Q: This site on pig beta-microseminoprotein mixes cysteine-rich strands and exposed backbone with charged, aromatic and aliphatic side chains. How can an antibody Fv cover the greasy parts while satisfying the polar groups among them?

The target is: QCYFIPNQSLKPNECQDLKGVSHPLNSVWKTKDCEECTCGQNAISCCNTAAIPTGYDTNKCQKILNKKTCTYTVVEKKDPGKTCDVTGWVL

The starting Fv is: VH: QVQLVQSGAEVKKPGASVKVSCKASGYTFTNYLIHWVRQAPGQGLEWMGRIFIQKDQTKYAPRLQDRVTMTRDTSTSTVYMELSSLRSEDTAVYYCARSRHYQLDYWGQGTTVTVSS VL: DVVMTQSPLSLPVTLGQPASISCKSSQSLLNSKGINYLNWFQQRPGQSPRRLIYWNSMRASGVPDRFSGSGSGTDFTLKISRVEAEDVGVYYCMQSLQDEWTFGQGTRLEIK

Here is the predicted structure of the unmutated complex.
Amino acid sequence: QCYFIPNQSLKPNECQDLKGVSHPLNSVWKTKDCEECTCGQNAISCCNTAAIPTGYDTNKCQKILNKKTCTYTVVEKKDPGKTCDVTGWVL
Amino acid sequence: QVQLVQSGAEVKKPGASVKVSCKASGYTFTNYLIHWVRQAPGQGLEWMGRIFIQKDQTKYAPRLQDRVTMTRDTSTSTVYMELSSLRSEDTAVYYCARSRHYQLDYWGQGTTVTVSS
Amino acid sequence: DVVMTQSPLSLPVTLGQPASISCKSSQSLLNSKGINYLNWFQQRPGQSPRRLIYWNSMRASGVPDRFSGSGSGTDFTLKISRVEAEDVGVYYCMQSLQDEWTFGQGTRLEIK
């Protein structure tokens, strides 16, 4: 999923994100929440980088994001060592 | 420097199959999707389907679903598109293109497939 | 499926003058986060398509700032503020909101 953030910078050819960090025009950076952001002409755009699992039993299973690898696994709520079947993914 | 390099031109008879390859380089192959788009002579672009490399998950255009297969080999960073039961209207240039975030950012050079009796 | 309709299909333009290409979709391309999943590509004679604009308003790296996208929902416009000789080619819009991605018919831009 993607979204825009208002550019807070007053300087040309740069963006300032919501944490006050400056980024050059057209630069790409990754956040700690597994998002990839781009400094565009009028706004910062951000998108998730981890494929999101779809089509699993949400009553018995839960998705877990590994922020170091930016990957989801789907595991049983009662036994997280066991994986669940996933019938689809979106990115 | 992202590159998608496709296999060479093919000439086929009606009823045959064709398998086109697309070798990716310059990026992490498993982090993206590869789409196939074709263009008949003098015509516009037609989306055929795509494969999500990491998950080996495919979606195909409904008109082609019974005849198209997309596969990948992560050890060689290569995607394959196979179209079976070829007809004359399948004559086209076939492109692979890379995607993430609902856009196509890099395209292969194209592979001409000619189906003639 | 989502039908994408471009106009004009043929666009002769004088060098240095502006050009506009319309693209209309049969369904809204605006998602819940305010992104229009509308893309523009340029195909020069004898070449593969290349990305110009993604999400209607984002200019791809390496694309001159004379190219811009505007509009929202179902009505979109690609503008070239001053046409150059290297702009000759066919321009396609494409929607990427629905599973089956679809292209407009293309607009051939030529220098008159």

A: Each round compares mutations with the template, the best design so far. All structures and binding effects here come from computation rather than measurement. Numbering is sequential along each chain. Antibody residues are marked heavy or light, and unmarked ones are the target's.

Q: Round 1 is heavy N31S, at a CDR-H1 residue that only grazes the target's L91. What happens?

A: The modelled interaction is essentially unchanged, and the template stays. Serine also just brushes L91, so neither small polar side chain seems to contribute much.

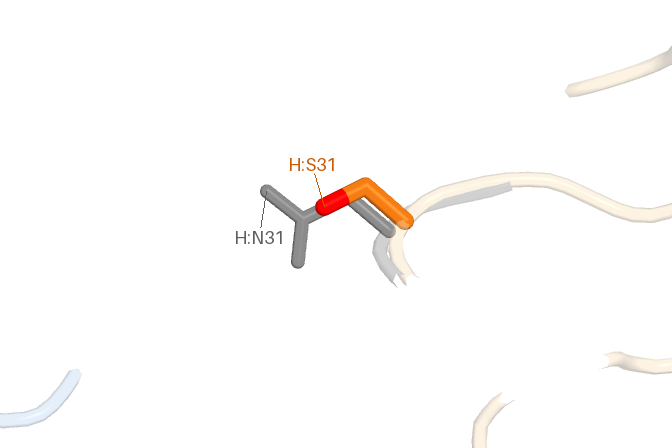
Heavy N31S, with the old side chain gray and the new orange; target residues, otherwise blue, are too distant to draw. Only one of the repeated predictions is pictured each time, with dashes for its possible hydrogen bonds; the description keeps to bonds found in a majority of the models.

Q: Round 2 combines heavy N31S, F52L and Q57F with light K33Y. In CDR-H2, heavy F52 rests on A51, W89 and L91, and heavy Q57 hydrogen-bonds to the W89 backbone. Light K33, in CDR-L1, touches Q1 and Y3.

A: This is a better predicted binder and becomes the template. Heavy L52 keeps A51 and W89, heavy F57 covers T87, G88 and W89, and light Y33 hydrogen-bonds to Q1. Nonpolar cover for the target's C-terminal stretch may help, though no mutation can be credited alone.

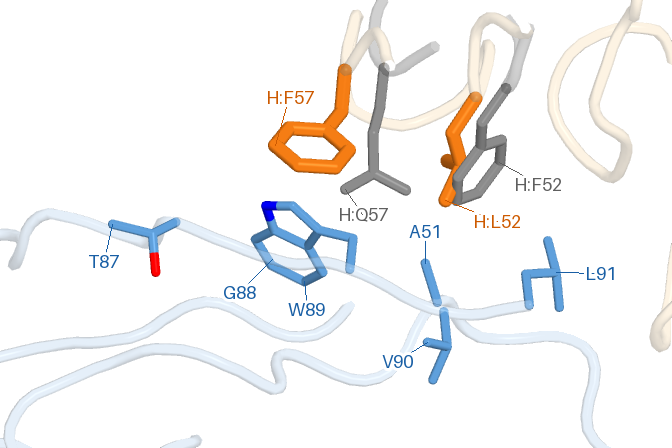
Heavy F52L and Q57F with target A51, T87, G88, W89, V90 and L91.

Q: Round 3 brings heavy I34M, K55I and Q103N with light N31L. Only heavy K55 has steady contacts, bonding to the Y72 backbone and leaning on W89.

A: The set scores below the template and is dropped. Heavy I55 retains W89 but cannot bond to Y72, and heavy H101 loses a backbone hydrogen bond with L91. Either loss could contribute.

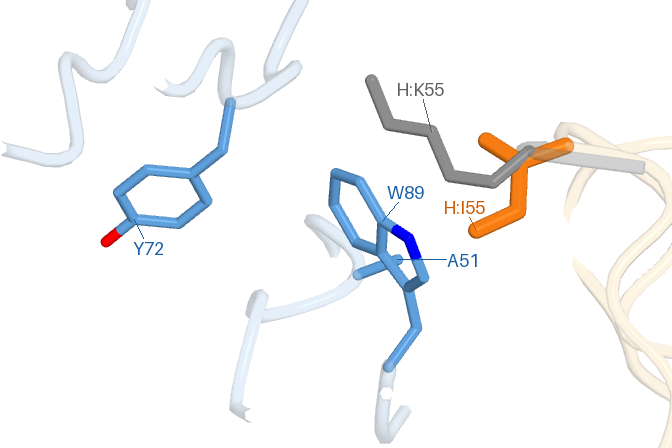
Heavy K55I with target A51, Y72 and W89.

Q: Round 4 repeats heavy K55I, now with heavy D56G, heavy D105A and light Y37L, at positions lacking steady target contact. How does that fare?

A: The modelled interaction gets stronger, and all four are kept. Heavy I55 meets A51 and W89, and light L37 grazes F4. The antibody shifts: heavy T28 bonds to K30, heavy S31 reaches T49, and E36 trades its salt bridge with heavy R100 for a hydrogen bond with heavy Y32. The new seating may explain the gain, but its cause is unclear.

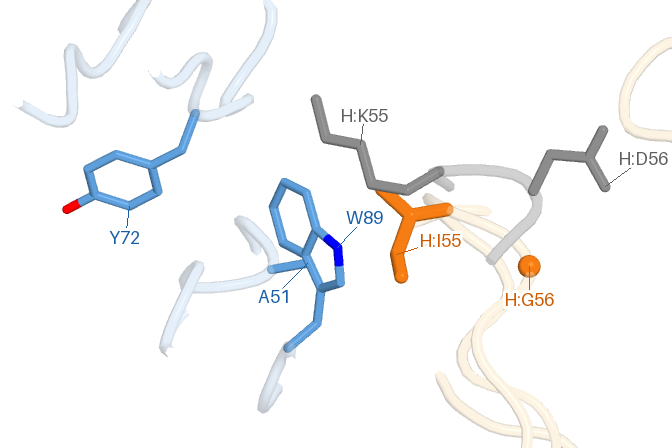
Heavy K55I and D56G with target A51, Y72 and W89.

Q: Heavy L52 now sits against A51, W89, V90 and L91. What does heavy L52N do in round 5?

A: It is predicted to diminish binding sharply, so leucine stays. Asparagine keeps only L91. It is close to leucine in size, so the likely trouble is a polar amide in a hydrophobic patch.

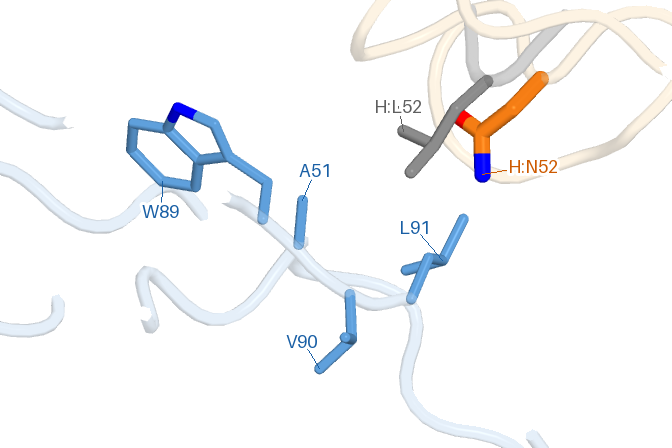
Heavy L52N with target A51, W89, V90 and L91.

Q: Round 6 is the reversal heavy I55K, where isoleucine touches A51 and W89.

A: It scores slightly above the template and replaces it. Lysine's hydrocarbon stem lies on W89 while the bond to the Y72 backbone returns, a plausible source of the small gain. Round 4's improvement therefore probably came from its other mutations.

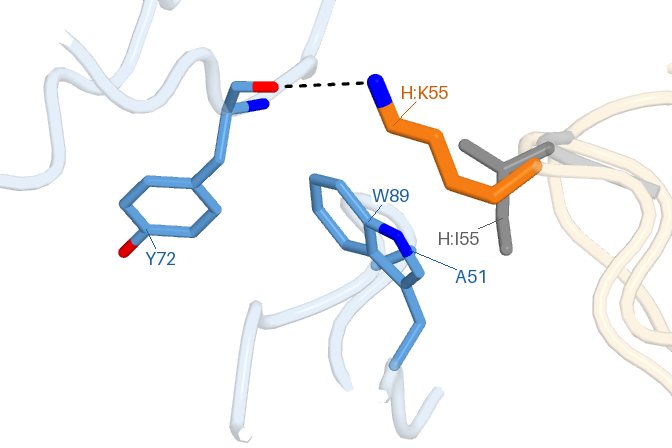
Heavy I55K with target A51, Y72 and W89.

Q: Round 7 makes heavy S31D, L52T, K55Y and H101F. The first three positions touch T49, the W89 patch and Y72. Heavy H101, in CDR-H3, hydrogen-bonds to E36 and S45 and lies along C37, T38, C46 and C47.

A: This is a far poorer predicted binder and is discarded. No reliable placement emerges, so contacts cannot explain the drop.

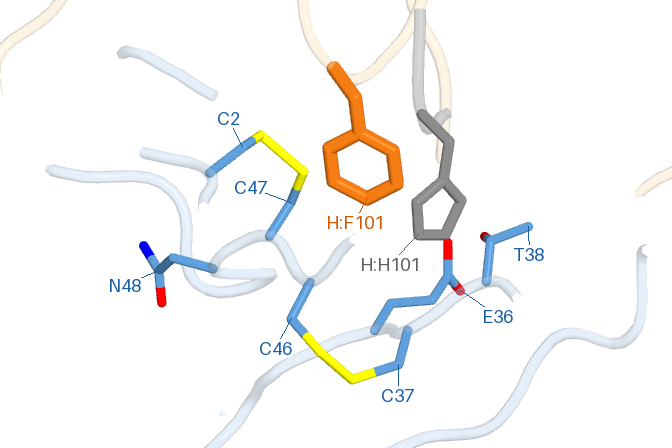
Heavy H101F with target C2, E36, C37, T38, C46, C47 and N48.

Q: Heavy Q54 bonds to the backbone of T49, A51 and C70 and touches T71. What about heavy Q54H in round 8?

A: The modelled interaction weakens, and glutamine stays. Histidine merely rests on A51. Its rigid ring probably cannot reach the backbone groups that a flexible amide, both donor and acceptor, can satisfy.

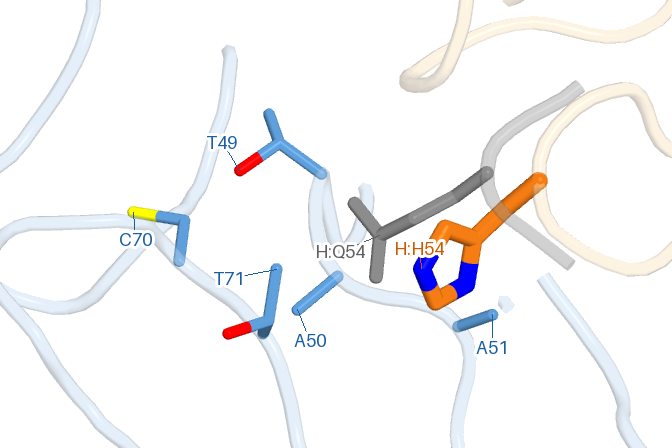
Heavy Q54H with target T49, A50, A51, C70 and T71.

Q: Round 9 changes only the histidine bonded to E36 and S45, with heavy H101E.

A: It scores far below the template and is dropped. The antibody shifts, and the glutamate ends up bonding to the backbone of Q1 and C2. Repulsion from E36 plausibly drives it out of the histidine's place.

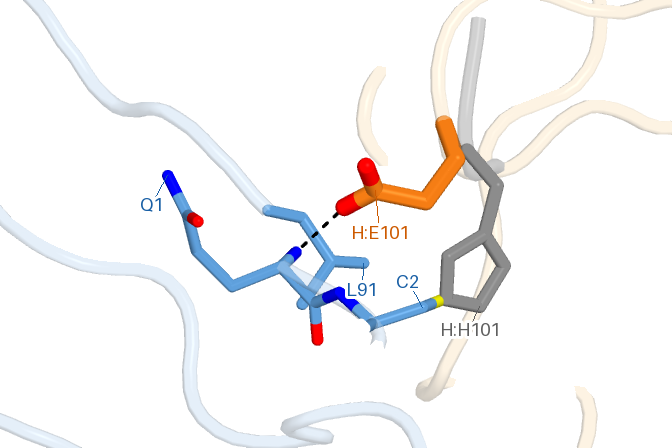
Heavy H101E with target Q1, C2 and L91, the old binder overlaid on the new pose.

Q: Round 10 joins heavy S31D to the reversals heavy L52F, heavy F57Q and light Y33K. The heavy positions touch T49, A51 and G88 through L91, while light Y33 covers Y3 and F4.

A: Together they are predicted to diminish binding greatly, and none is kept. In a shifted pose, heavy D31 leaves T49, heavy F52 holds only A51 and W89, heavy Q57 moves to V86 and T87, and light K33 meets C2. Reduced nonpolar packing is a likely cost, though the blame cannot be divided.

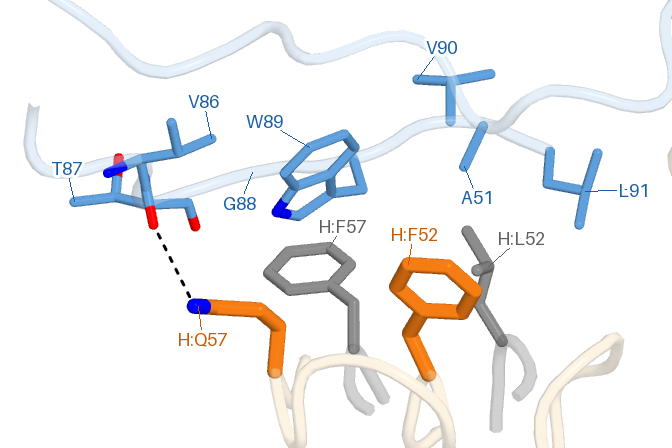
Heavy L52F and F57Q with target A51 and V86 through L91.

Q: Light Y54 is a framework residue that hydrogen-bonds to N26. How does light Y54K fare in round 11?

A: The modelled interaction gets much weaker, so tyrosine stays. Lysine finds no steady partner, and the antibody shifts, losing CDR-H1 contacts with K30, T49 and E36. The tyrosine may brace the whole arrangement.

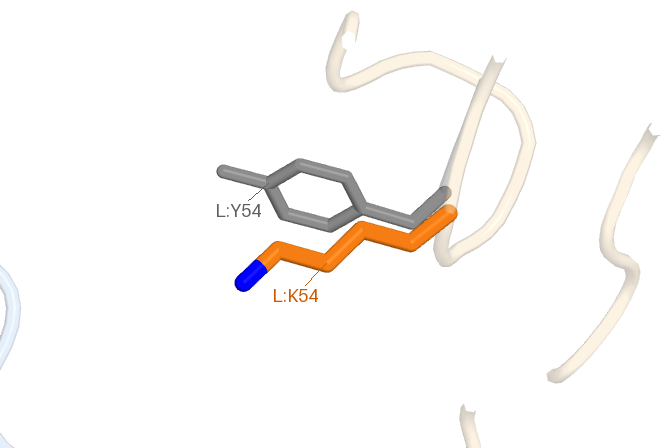
Light Y54K, the old binder overlaid on the new pose, with no target residue near enough to draw.

Q: Round 12 combines heavy H101N and Y102W with light W55T and M58N. Beside the histidine's site at E36, heavy Y102 touches C2 and F4. In CDR-L2, light W55 covers F4, T38 and S45, and light M58 meets G40 and Q41.

A: The result is a much poorer predicted binder, and the template stands. Its placement is too uncertain to show which mutation matters.

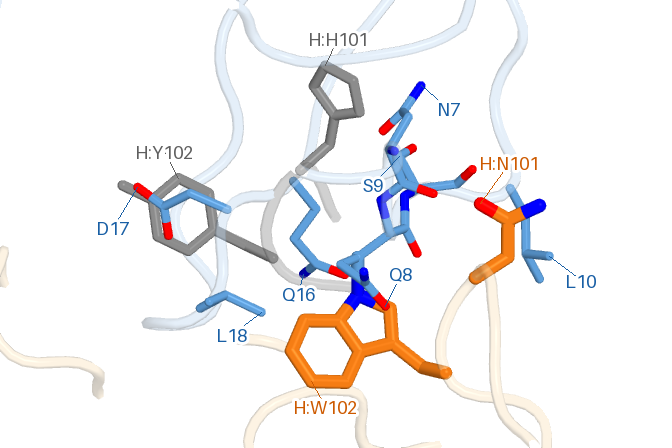
Heavy H101N and Y102W with target N7 through L10 and Q16 through L18, the old binder overlaid on the new pose.

Q: Round 13 is heavy L33W, where leucine rests against L91.

A: It scores below the template and is set aside. Tryptophan still touches L91, but heavy L52 loses W89 and heavy S31 loses T49. The extra bulk seems to unsettle its neighbours.

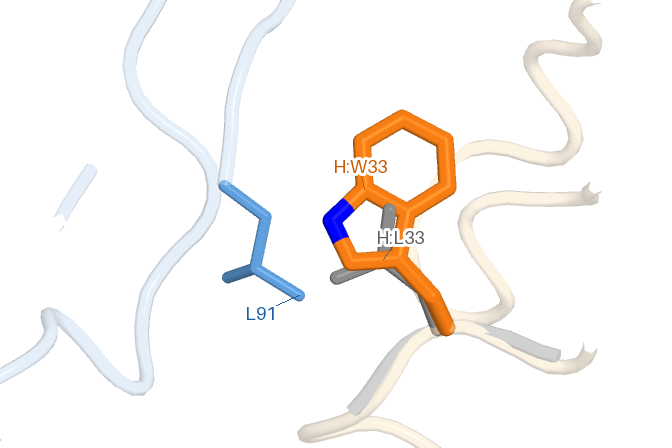
Heavy L33W with target L91.

Q: Round 14 makes heavy L52T, F57D and Y102E with light I35V. The first two positions flank W89, and the others both touch F4.

A: These are predicted to diminish binding severely and are not kept. There is no trustworthy pose to interpret, although replacing aromatic rings with acids beside nonpolar surfaces is a plausible penalty.

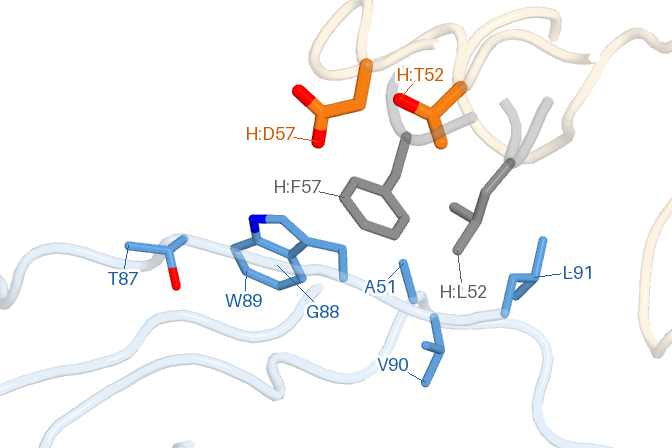
Heavy L52T and F57D with target A51 and T87 through L91.

Q: Round 15 pairs heavy H101F and Y102R with light Y33K and L37Y. The histidine holds E36 and S45, while the others lie around C2, Y3 and F4.

A: The modelled interaction gets weaker, leaving the template in place. The pose shifts, and heavy F101 touches C2, E36, C47 and T49 without histidine's hydrogen bonds. Heavy R102 only grazes L91, light K33 meets Q1 and Y3, and light Y37 bonds to the C2 backbone. These contacts apparently do not repay the lost bonds and F4 packing.

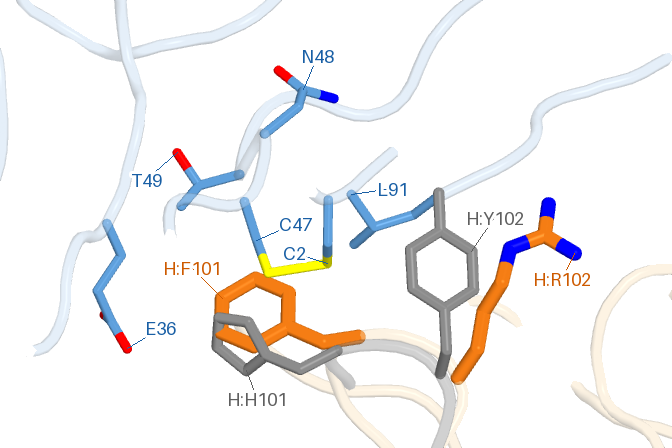
Heavy H101F and Y102R with target C2, E36, C47, N48, T49 and L91, the old binder overlaid on the new pose.

Q: Round 16 is heavy Y102T alone, replacing the ring that lies on C2 and F4.

A: That is a poorer predicted binder, so tyrosine remains. Threonine scarcely reaches F4 and is probably too short to cover this surface.

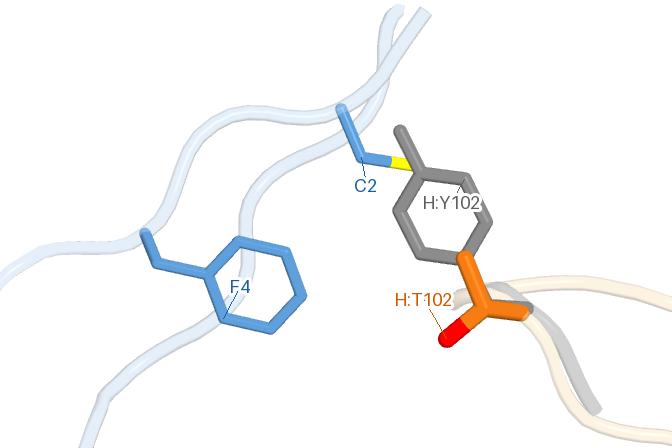
Heavy Y102T with target C2 and F4.

Q: Round 17 brings heavy Q54W, H101R and Y102L with light R59Q. The heavy positions engage the backbone around A51, the E36 site and the F4 patch, respectively. Light R59 bonds through its backbone to N26.

A: It scores far below the template and is discarded. No dependable pose is found, so the cause is unresolved, though each heavy position has already proved sensitive in the predictions.

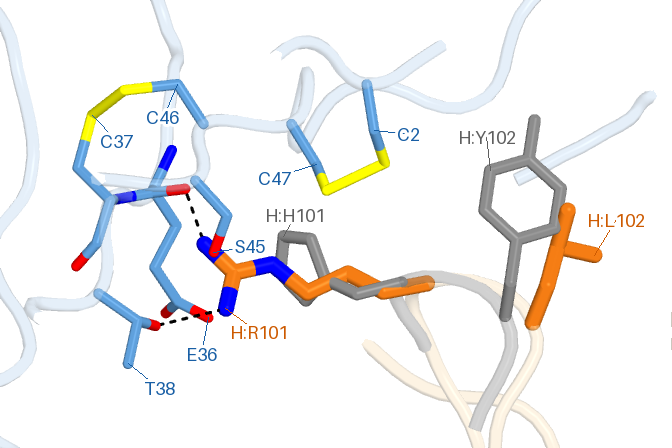
Heavy H101R and Y102L with target C2, E36, C37, T38, S45, C46 and C47, the old binder overlaid on the new pose.

Q: Round 18 is heavy S31F, where serine touches T49.

A: It is predicted to boost binding slightly and is kept. Phenylalanine retains T49 and adds K30 and C70, while heavy T28 loses its bond to K30. The broader packing probably just outweighs that loss.

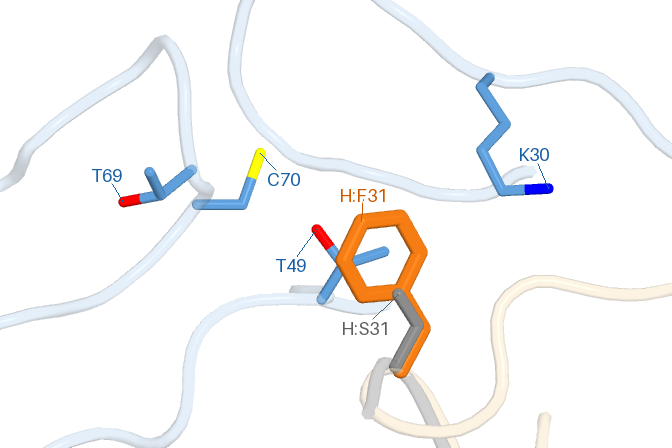
Heavy S31F with target K30, T49, T69 and C70.

Q: Which design is best overall?

A: The round 18 template: VH: QVQLVQSGAEVKKPGASVKVSCKASGYTFTFYLIHWVRQAPGQGLEWMGRILIQKGFTKYAPRLQDRVTMTRDTSTSTVYMELSSLRSEDTAVYYCARSRHYQLAYWGQGTTVTVSS VL: DVVMTQSPLSLPVTLGQPASISCKSSQSLLNSYGINLLNWFQQRPGQSPRRLIYWNSMRASGVPDRFSGSGSGTDFTLKISRVEAEDVGVYYCMQSLQDEWTFGQGTRLEIK

It carries heavy N31F, F52L, D56G, Q57F and D105A with light K33Y and Y37L. It is a far better predicted binder than the start, with a confidently modelled interface.

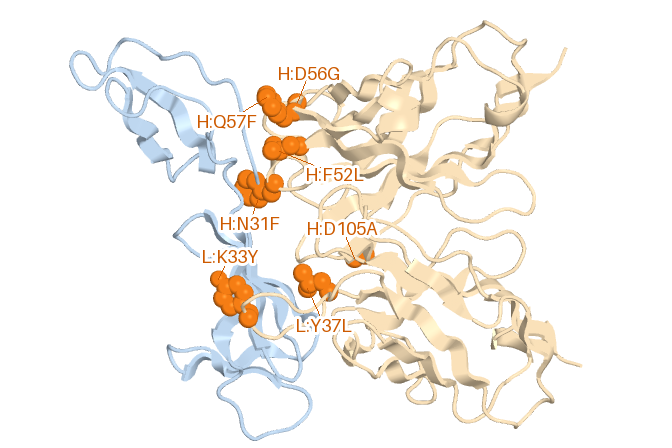
The final complex, target pale blue and binder pale orange, with side chains that differ from the start as orange spheres.

Q: What does this target want from a binder?

A: The predictions favor nonpolar cover at both ends of the target's sequence. Leucine suits heavy 52, against A51 and W89 through L91, and tyrosine suits heavy 102, on C2 and F4. Heavy F57, light Y33 and light W55 add aromatic cover, though they were changed only in groups.

The polar parts favor well-fitted hydrogen bonding: histidine at heavy 101 for E36 and S45, glutamine at heavy 54 for exposed backbone, and tyrosine at light 54 for N26. Phenylalanine at heavy 31 and lysine at heavy 55 offer slight predicted gains.

The predictions disfavor a polar amide at heavy 52, an acid at heavy 101, tryptophan's bulk at heavy 33, a short side chain at heavy 102 and lysine at light 54. Nor do they reward the salt bridge between heavy R100 and E36 for its own sake, since it returns in many poorer variants. They favor the seating in which heavy Y32 and heavy H101 share E36.